A nanobody against NifX from Caenispirillum bisanense

The starting design was a 123-residue nanobody set against a helix and the neighboring loops of the nitrogen fixation protein NifX from Caenispirillum bisanense. All structures here were computed, and every effect on binding is a prediction drawn from them, not a measurement.

Target sequence: MKIALATQDCTRVDAHFGWAAHFMLYDVTPDGARFLRLVRFRGPLAADGDASKLAPKLRALRGCRLVLASAVGLEARAHLRRMDVEPVTALAGAPVDAALGALRDTLRRRPPPWLRRALQSERRRPPP

Starting nanobody: QVQLQESGGGLVQAGGSLRLSCAASGQTSSLDYMGWFRQAPGKEREFVALISLSSGNAYYADSVQGRFTISRDNAETTVYLQMNSLKPEDTAVYYCAALEGLFGTRPDGTVYWGQGTQVTVSS

A model of the two together, with the target as the first chain:
């Protein structure tokens, strides 16, 4: 399952979705988390939060099922819902390793039904 | 509902140790994680430590790694934070947190907070 972590300095889940300096992308399974790539964003502080400033961030989430951030605004949530990307804010401020570990623990125990369906879809896709 | 009761805060000299406790009561069977956050004056609340109530796996902020240890007592639904080699920058109000799960962004909330306990580290 592909996920993104919104981070300012690549150490913690400490960025607001709209103001994130970086997304760290991972492929997460119950057995591990594999780093895929770092996406860097340039730009001013997002005072207005308009869709044109969100477009690069939404494009970077293509193929992701989750985005972990410290906060996500209502407009961004609406866009994420249309893309089937679930925002997770319960781990705001946590180190990247802690967030990945907690997510893996959840996947091992009993993921919610919507996530279980997403994981089943990932299994049907042949590896590259 | 879940209620959290913290204890163990206080004043200590740099290099010293404190042990914080947080007891959860109420409907605790729904809890997945417990942990600690802290807030210094004029700063935002920051993550300190988290432990899985099911697996016992523990996670730490980089600033406390190797100095702080979180542990659990599932029979009492209680977590402890052993804080060693304390520094003046560890001075903060420490809040216990309990999480019912990682998902859900709704006002119903998946996070319960304690009232906080003051930790003061003098130089």
């Amino acid at each position: 399952m592909k996920i993104a972590l919104a981070t300012q300095d690549c150490t913690r889940v400490d960025a607001h979705f709209g103001w994130a300096a970086h997304f760290m992308l991972y492929d997460v399974t119950p057995d591990g988390a594999r780093f895929l790539r770092l996406v860097r964003f340039r730009g001013p502080l997002a005072a207005d939060g308009d869709a044109s400033k969100l477009a690069p961030k939404l494009r970077a989430l293509r193929g992701c099922r989750l985005v972990l951030a410290s906060a996500v605004g209502l407009e961004a949530r609406a866009h994420l819902r249309r893309m089937d990307v679930e925002p997770v804010t319960a781990l705001a401020g946590a180190p990247v390793d802690a967030a990945l570990g907690a997510l893996r623990d959840t996947l091992r125990r009993r993921p919610p039904p919507w996530l279980r369906r997403a994981l089943q879809s990932e299994r049907r896709r042949p590896p590259p | 509902q879940v209620q959290l009761q913290e204890s163990g805060g206080g004043l200590v000299q740099a290099g010293g140790s404190l042990r914080l406790s947080c007891a959860a009561s109420g409907q605790t069977s729904s809890l997945d994680y417990m942990g600690w956050f802290r807030q210094a004056p004029g700063k935002e609340r920051e993550f300190v430590a988290l432990i899985s109530l099911s697996s016992g796996n523990a996670y730490y902020a980089d600033s406390v790694q190797g100095r702080f240890t979180i542990s659990r007592d599932n029979a009492e639904t209680t977590v402890y934070l052993q804080m060693n080699s304390l520094k003046p920058e560890d001075t903060a109000v420490y809040y216990c947190a309990a999480l019912e799960g990682l998902f859900g962004t709704r006002p119903d909330g998946t996070v319960y907070w304690g009232q906080g306990t003051q930790v003061t580290v003098s130089s």

Residues are numbered sequentially along each chain, without an antibody numbering scheme. In the binder's CDR1, D32 formed a salt bridge with target R109, while Y33 lay against target A102 and hydrogen-bonded to D105. Y59 in CDR2 covered target A98 and G101, and framework F47 rested on the target's G93–P95 loop. From CDR3, L102 touched target L91 and A102, and F103 reached into a largely hydrophobic patch that included target L66, V88, L103 and P112.

The first mutant, S55D with L102V, was predicted to weaken binding. Binder S55 had grazed target D105, so aspartate may have brought like charges together, while valine shortened a side chain that had reached target L91 and A102. No reliable pose emerged to test either idea, and the starting design remained the current lead.

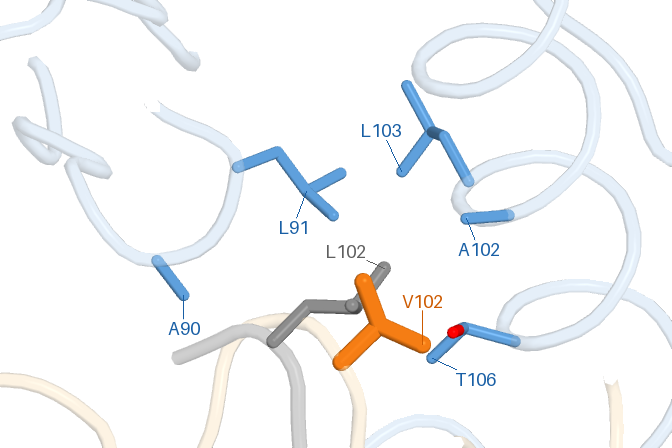
Binder L102V is shown near target L91, A102 and L103, with the old side chain gray, the new one orange and target residues blue. Only one of the repeated predictions is pictured each time, with dashes for its possible hydrogen bonds; only those that persist from model to model count as bonds in the text.

Y59W, made alone, was predicted to strengthen binding greatly. Tryptophan gave up the tyrosine's hydrogen bond to the target G101 backbone but extended its packing from target A98 and G101 to A102 and D105. Alanine and glycine leave a helix surface shallow and open, which probably suited the broader ring. This mutant became the current lead.

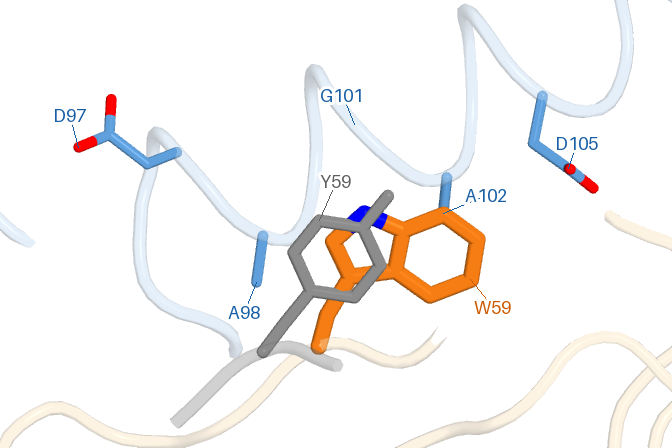
Binder Y59W is shown beside target A98, G101, A102 and D105.

Combining S52R and D108E was predicted to weaken binding severely, and the mutant could not be placed with confidence. Binder S52 had hydrogen-bonded to target D105, whereas D108 had only brushed target R77 and T89. Despite its complementary charge, arginine may have been too long for the serine's place.

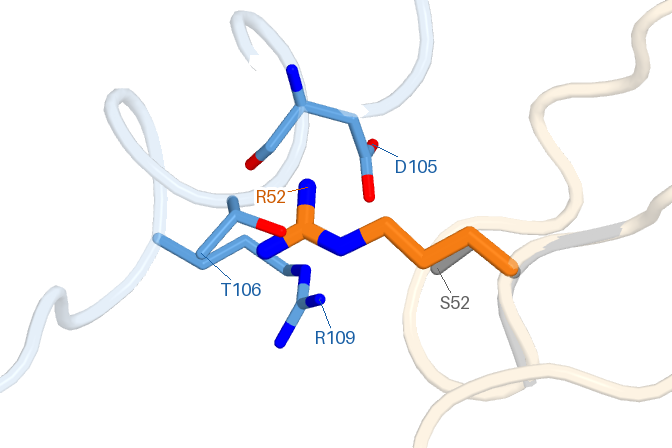
Binder S52R is laid onto the earlier pose near target D105, T106 and R109.

D32Y with D108E was predicted to weaken binding. Binder position 32 exchanged its salt bridge with target R109 for packing against R110, and binder E108 found no lasting partner. The lost charge pair may have mattered, but the two mutations were not tested separately.

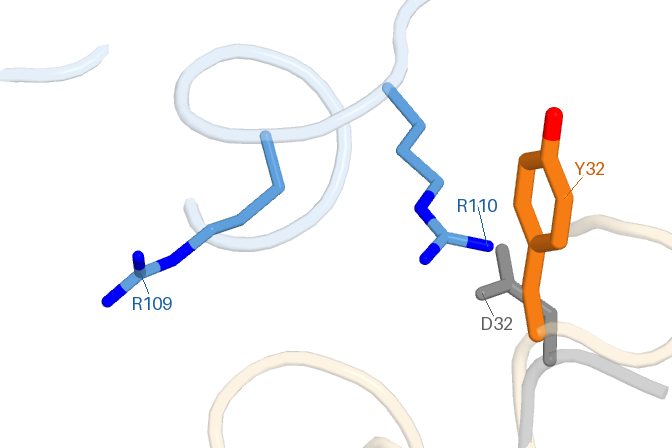
Binder D32Y is shown with target R109 and R110.

The pair D32N and L50W was predicted to weaken binding sharply, leaving no dependable pose. Asparagine removed the charge that had paired with target R109. Binder L50 had only lightly touched target L91 and A102, but a light contact need not mean room for tryptophan, and crowding was another possible cause.

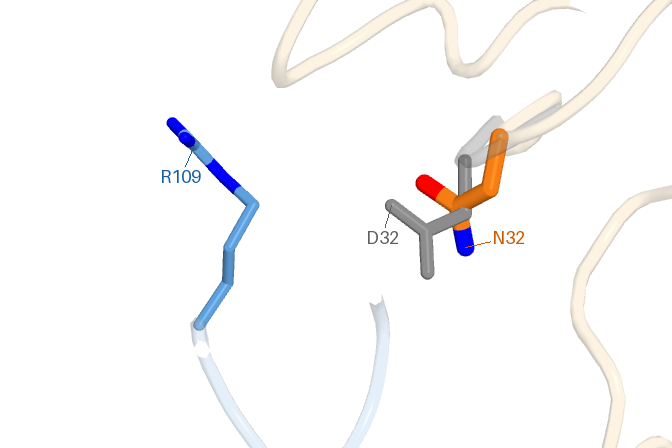
Binder D32N is shown next to target R109.

Y33F and F103Y together were predicted to strengthen binding. Without its hydroxyl, binder position 33 lost its hydrogen bonds, including those to target D105 and R109, and simply rested on target A102. Binder Y103 stayed among target L66, L103 and P112 while gaining hydrogen bonds to the backbone of target T106 and R110, suggesting a hydrophobic site with a polar rim. The backbone of binder G104 also bonded to target E86. Both mutations entered the current lead.

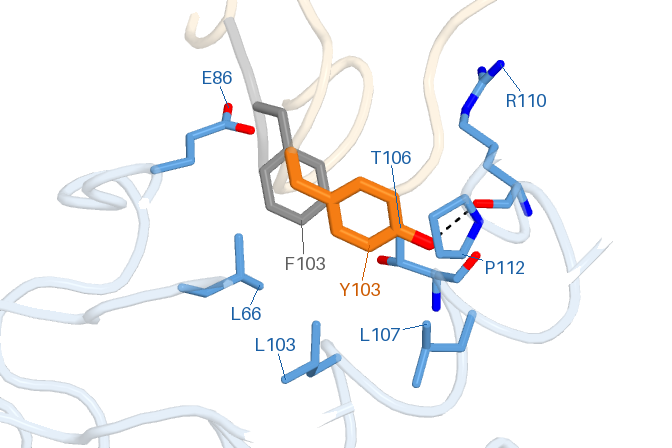
Binder F103Y is shown among target L66, L103, T106, R110 and P112.

A mutant carrying N57K, L102M and Y103Q was predicted to weaken binding greatly. Binder M102 kept the leucine's contacts and added target T106, but neither K57 nor Q103 held a steady contact. Since binder N57 had scarcely touched the target, losing the tyrosine's packing and hydrogen bonds seemed the likeliest cause.

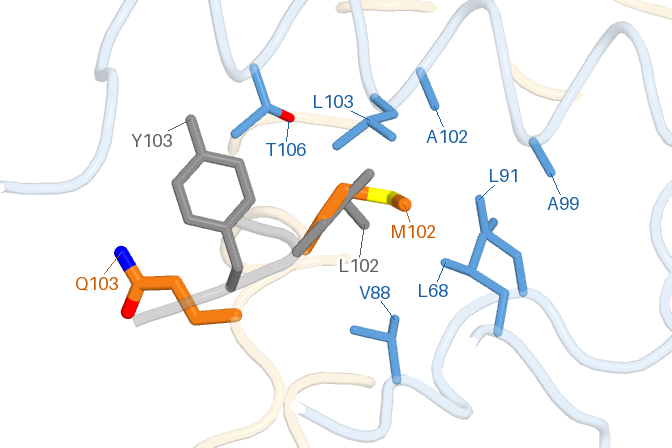
Binder L102M and Y103Q are shown with target L91, A102, L103 and T106.

L50G with S52N was also predicted to weaken binding greatly, and no trustworthy pose was found. Glycine removed a side chain near target L91 and A102, while asparagine may have disturbed the geometry of the serine's hydrogen bond to target D105.

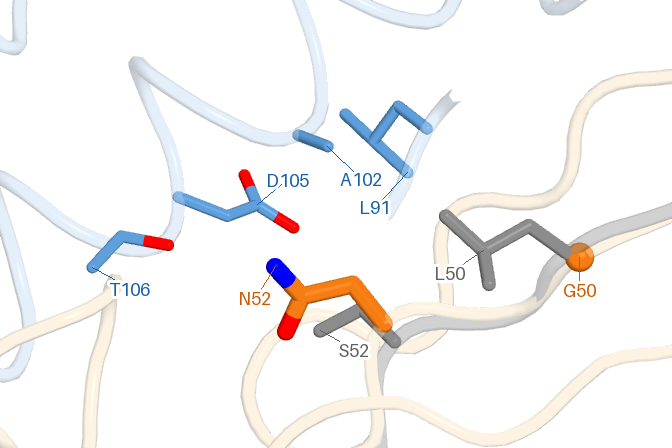
Binder S52N and L50G are laid onto the earlier pose near target L91, A102 and D105.

Together, L102F, G104D and V111W were predicted to leave binding about unchanged. Binder F102 added packing against target V88 and T106, and W111 bonded to the backbone of target A90, where valine had packed. However, binder position 104 lost its bond to target E86, and binder Y103 lost contact with target L103 and L107. Gains and losses may have cancelled, and the current lead was kept.

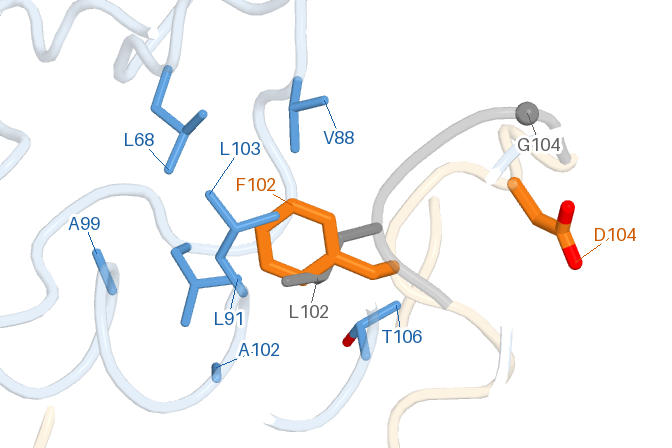
Binder L102F and G104D are shown with target V88, L91, L103 and T106.

The combination of W59K, L102V and G104Y was predicted to weaken binding severely. It removed the ring covering target A98 and G101, shortened the leucine facing target L91, and put bulk on a glycine whose backbone had bonded to target E86. With no reliable pose, any of these could have been responsible.

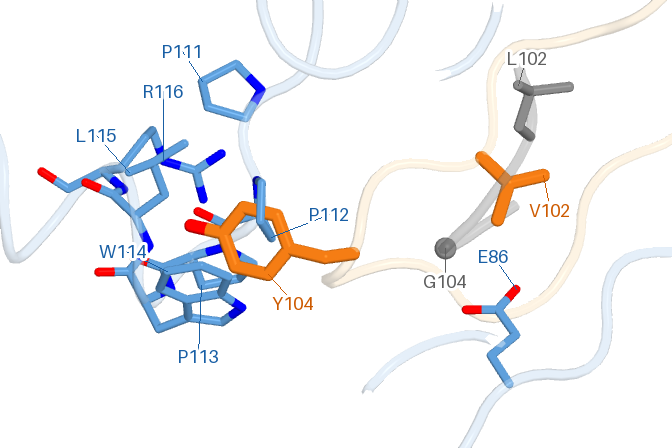
Binder L102V and G104Y are laid onto the earlier pose near target E86, P112 and W114.

F33W with Y103R was predicted to weaken binding sharply, and its placement was uncertain. Tryptophan may have crowded target A102, while arginine would have brought a charge to the site lined by target L66, L103 and L107.

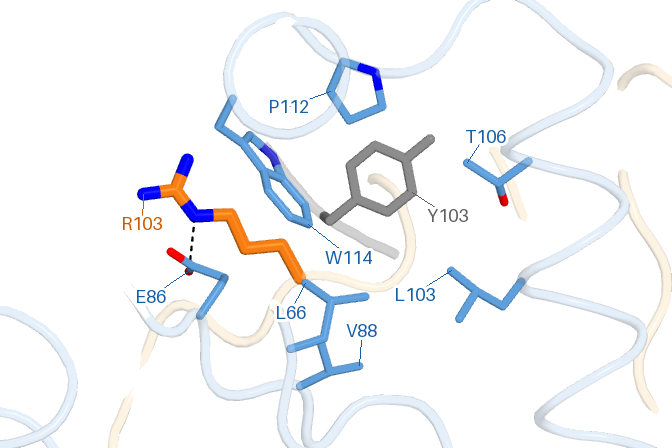
Binder Y103R is shown with target L66, E86, L103 and P112.

D32Y, F33H and S52T were jointly predicted to strengthen binding. Binder Y32 replaced salt bridges to target R109 and R110 with packing against both arginines and T106, plus a hydrogen bond to R110. Binder H33 kept the contact with target A102 and added packing and a hydrogen bond to D105. Binder T52 preserved the serine's bond to that aspartate and also packed against it. All three passed into the current lead. D32Y had earlier been part of a losing pair, so its value may have depended on its neighbors.

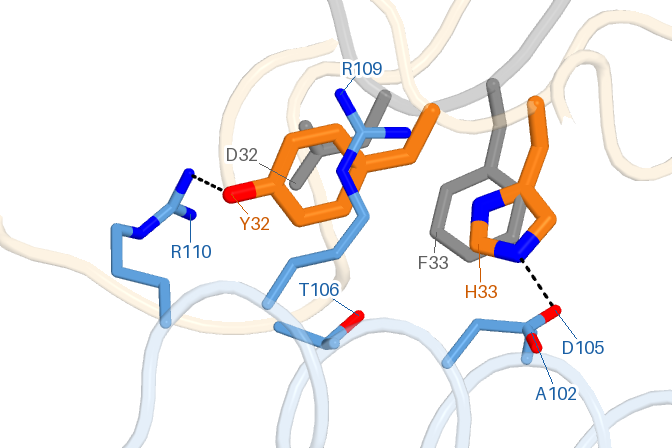
Binder D32Y and F33H are shown along target A102, D105, T106, R109 and R110.

A mutant with T52L, L102Y and D108T was predicted to weaken binding greatly and gave no convincing pose. Leucine could not supply the threonine's hydrogen bond to target D105, and tyrosine may have fitted poorly beside target L91 and L103. Binder D108 had offered little contact to lose.

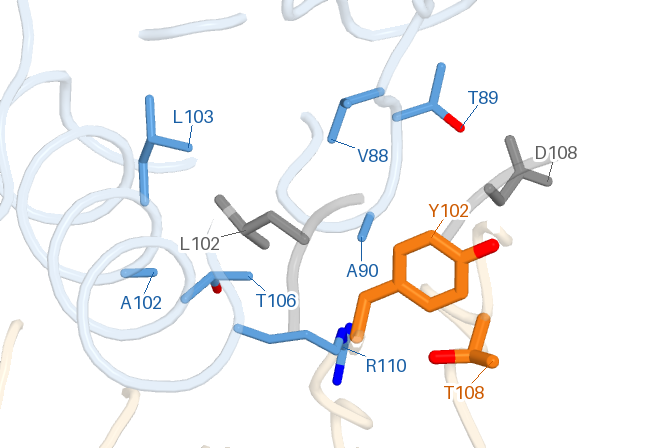
Binder L102Y and D108T are laid onto the earlier pose near target V88, T89, A102 and L103.

Introducing Y32Q, H33T and W59Y was predicted to weaken binding severely. Binder Q32 touched only target R109, T33 lost the histidine's hold on target D105, and binder T52 lost its hydrogen bond there too. Binder Y59 kept the tryptophan's packing partners but not its bond to the target D97 backbone. The smaller side chains apparently loosened the fit along the helix.

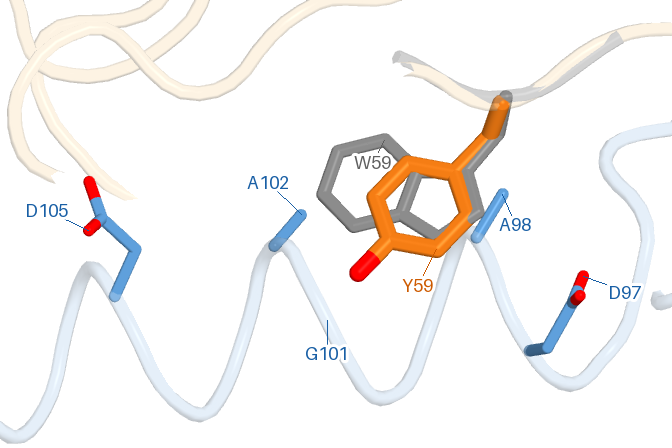
Binder W59Y is shown beside target D97, A98 and G101.

T52S, W59Y and Y103P in combination were predicted to weaken binding sharply, and the pose shifted. Binder P103 lay against target V88 and A90, having lost all the tyrosine's contacts. Binder S52 made no hydrogen bond to target D105, and new ones from binder Y59 and N57 evidently did not compensate.

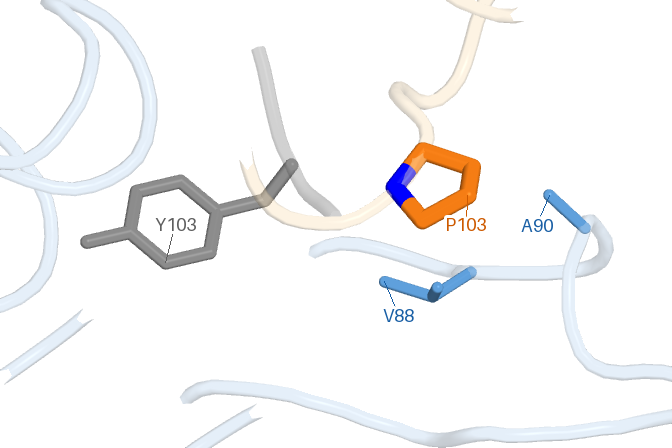
Binder Y103P is shown near target V88 and A90, with the old binder laid onto the new pose.

The mutant bearing L50M, T52K and Y103H was predicted to weaken binding greatly. No reliable pose was obtained, but lysine may have been too long to engage target D105 as threonine had, and histidine offered less hydrophobic surface to target L66 and L103. The effect of methionine near target L91 was unresolved.

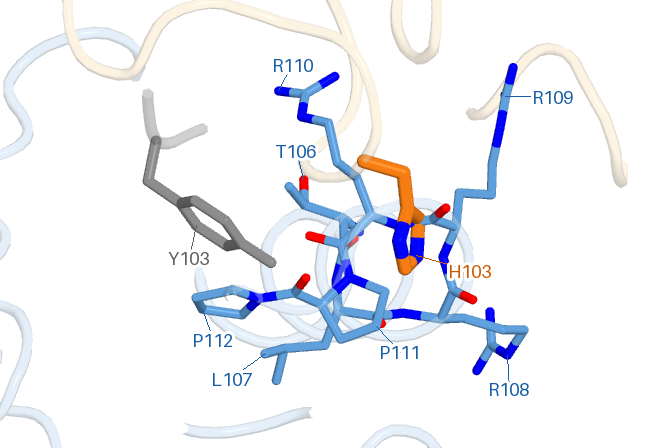
Binder Y103H is laid onto the earlier pose near target T106, L107, R110 and P112.

T52Q, Y103L and D108N were together predicted to weaken binding severely. Binder Q52 still bonded to target D105, and N108 gained a hydrogen bond to target R77. The new leucine kept much of the tyrosine's packing but none of its bonds to target T106 and R110, and binder E100 and G104 lost their backbone bonds to the target. Hydrophobic contact alone seemed insufficient to secure CDR3.

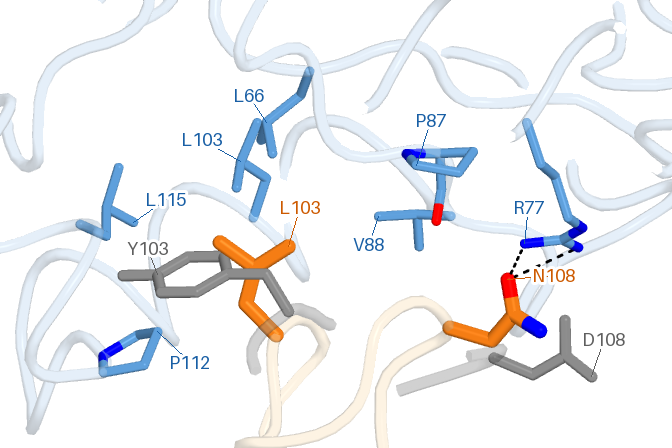
Binder Y103L and D108N are shown with target L66, R77, L103 and P112.

The best design overall carried D32Y, Y33H, S52T, Y59W and F103Y relative to the start. Its interface was modelled with confidence, and it was predicted to bind far more strongly than the starting nanobody.

Final nanobody: QVQLQESGGGLVQAGGSLRLSCAASGQTSSLYHMGWFRQAPGKEREFVALITLSSGNAWYADSVQGRFTISRDNAETTVYLQMNSLKPEDTAVYYCAALEGLYGTRPDGTVYWGQGTQVTVSS

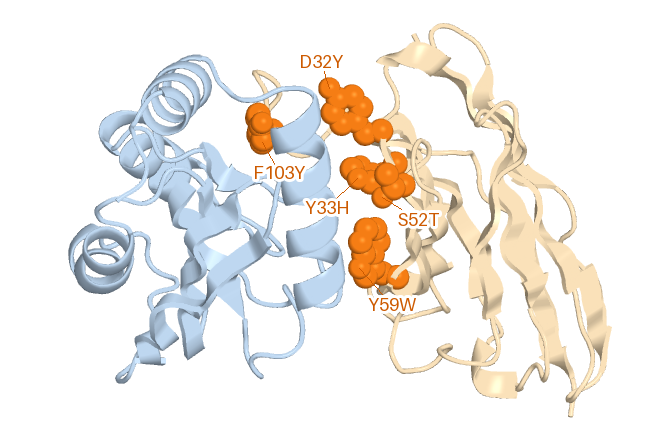
The whole final complex is shown with the target pale blue, the binder pale orange and the side chains that differ from the start as orange spheres.

The predictions favored a binder with an aromatic anchor near each end of the target helix running from D97 to R109. Tryptophan at binder position 59, over target A98 and G101, had the clearest support, since it alone was tested as a single mutation. At binder position 103 they favored tyrosine, which combined hydrophobic packing with hydrogen bonds to the target backbone. Every mutant with glutamine, arginine, proline, histidine or leucine there fared far worse, though each carried other mutations.

Between the anchors, the favored arrangement met target D105 with binder H33 and a small hydroxyl side chain at position 52, and laid binder Y32 against target R109 and R110. Binder L50, L99 and L102 covered target L91, with phenylalanine apparently tolerated at 102, while binder F47 rested on target A94 and P95 and the G104 backbone reached target E86. On the less direct evidence of combined mutations, the predictions argued against side chains larger than threonine at binder position 52, replacing the leucine at 50, shortening 102 to valine, or giving up either aromatic anchor.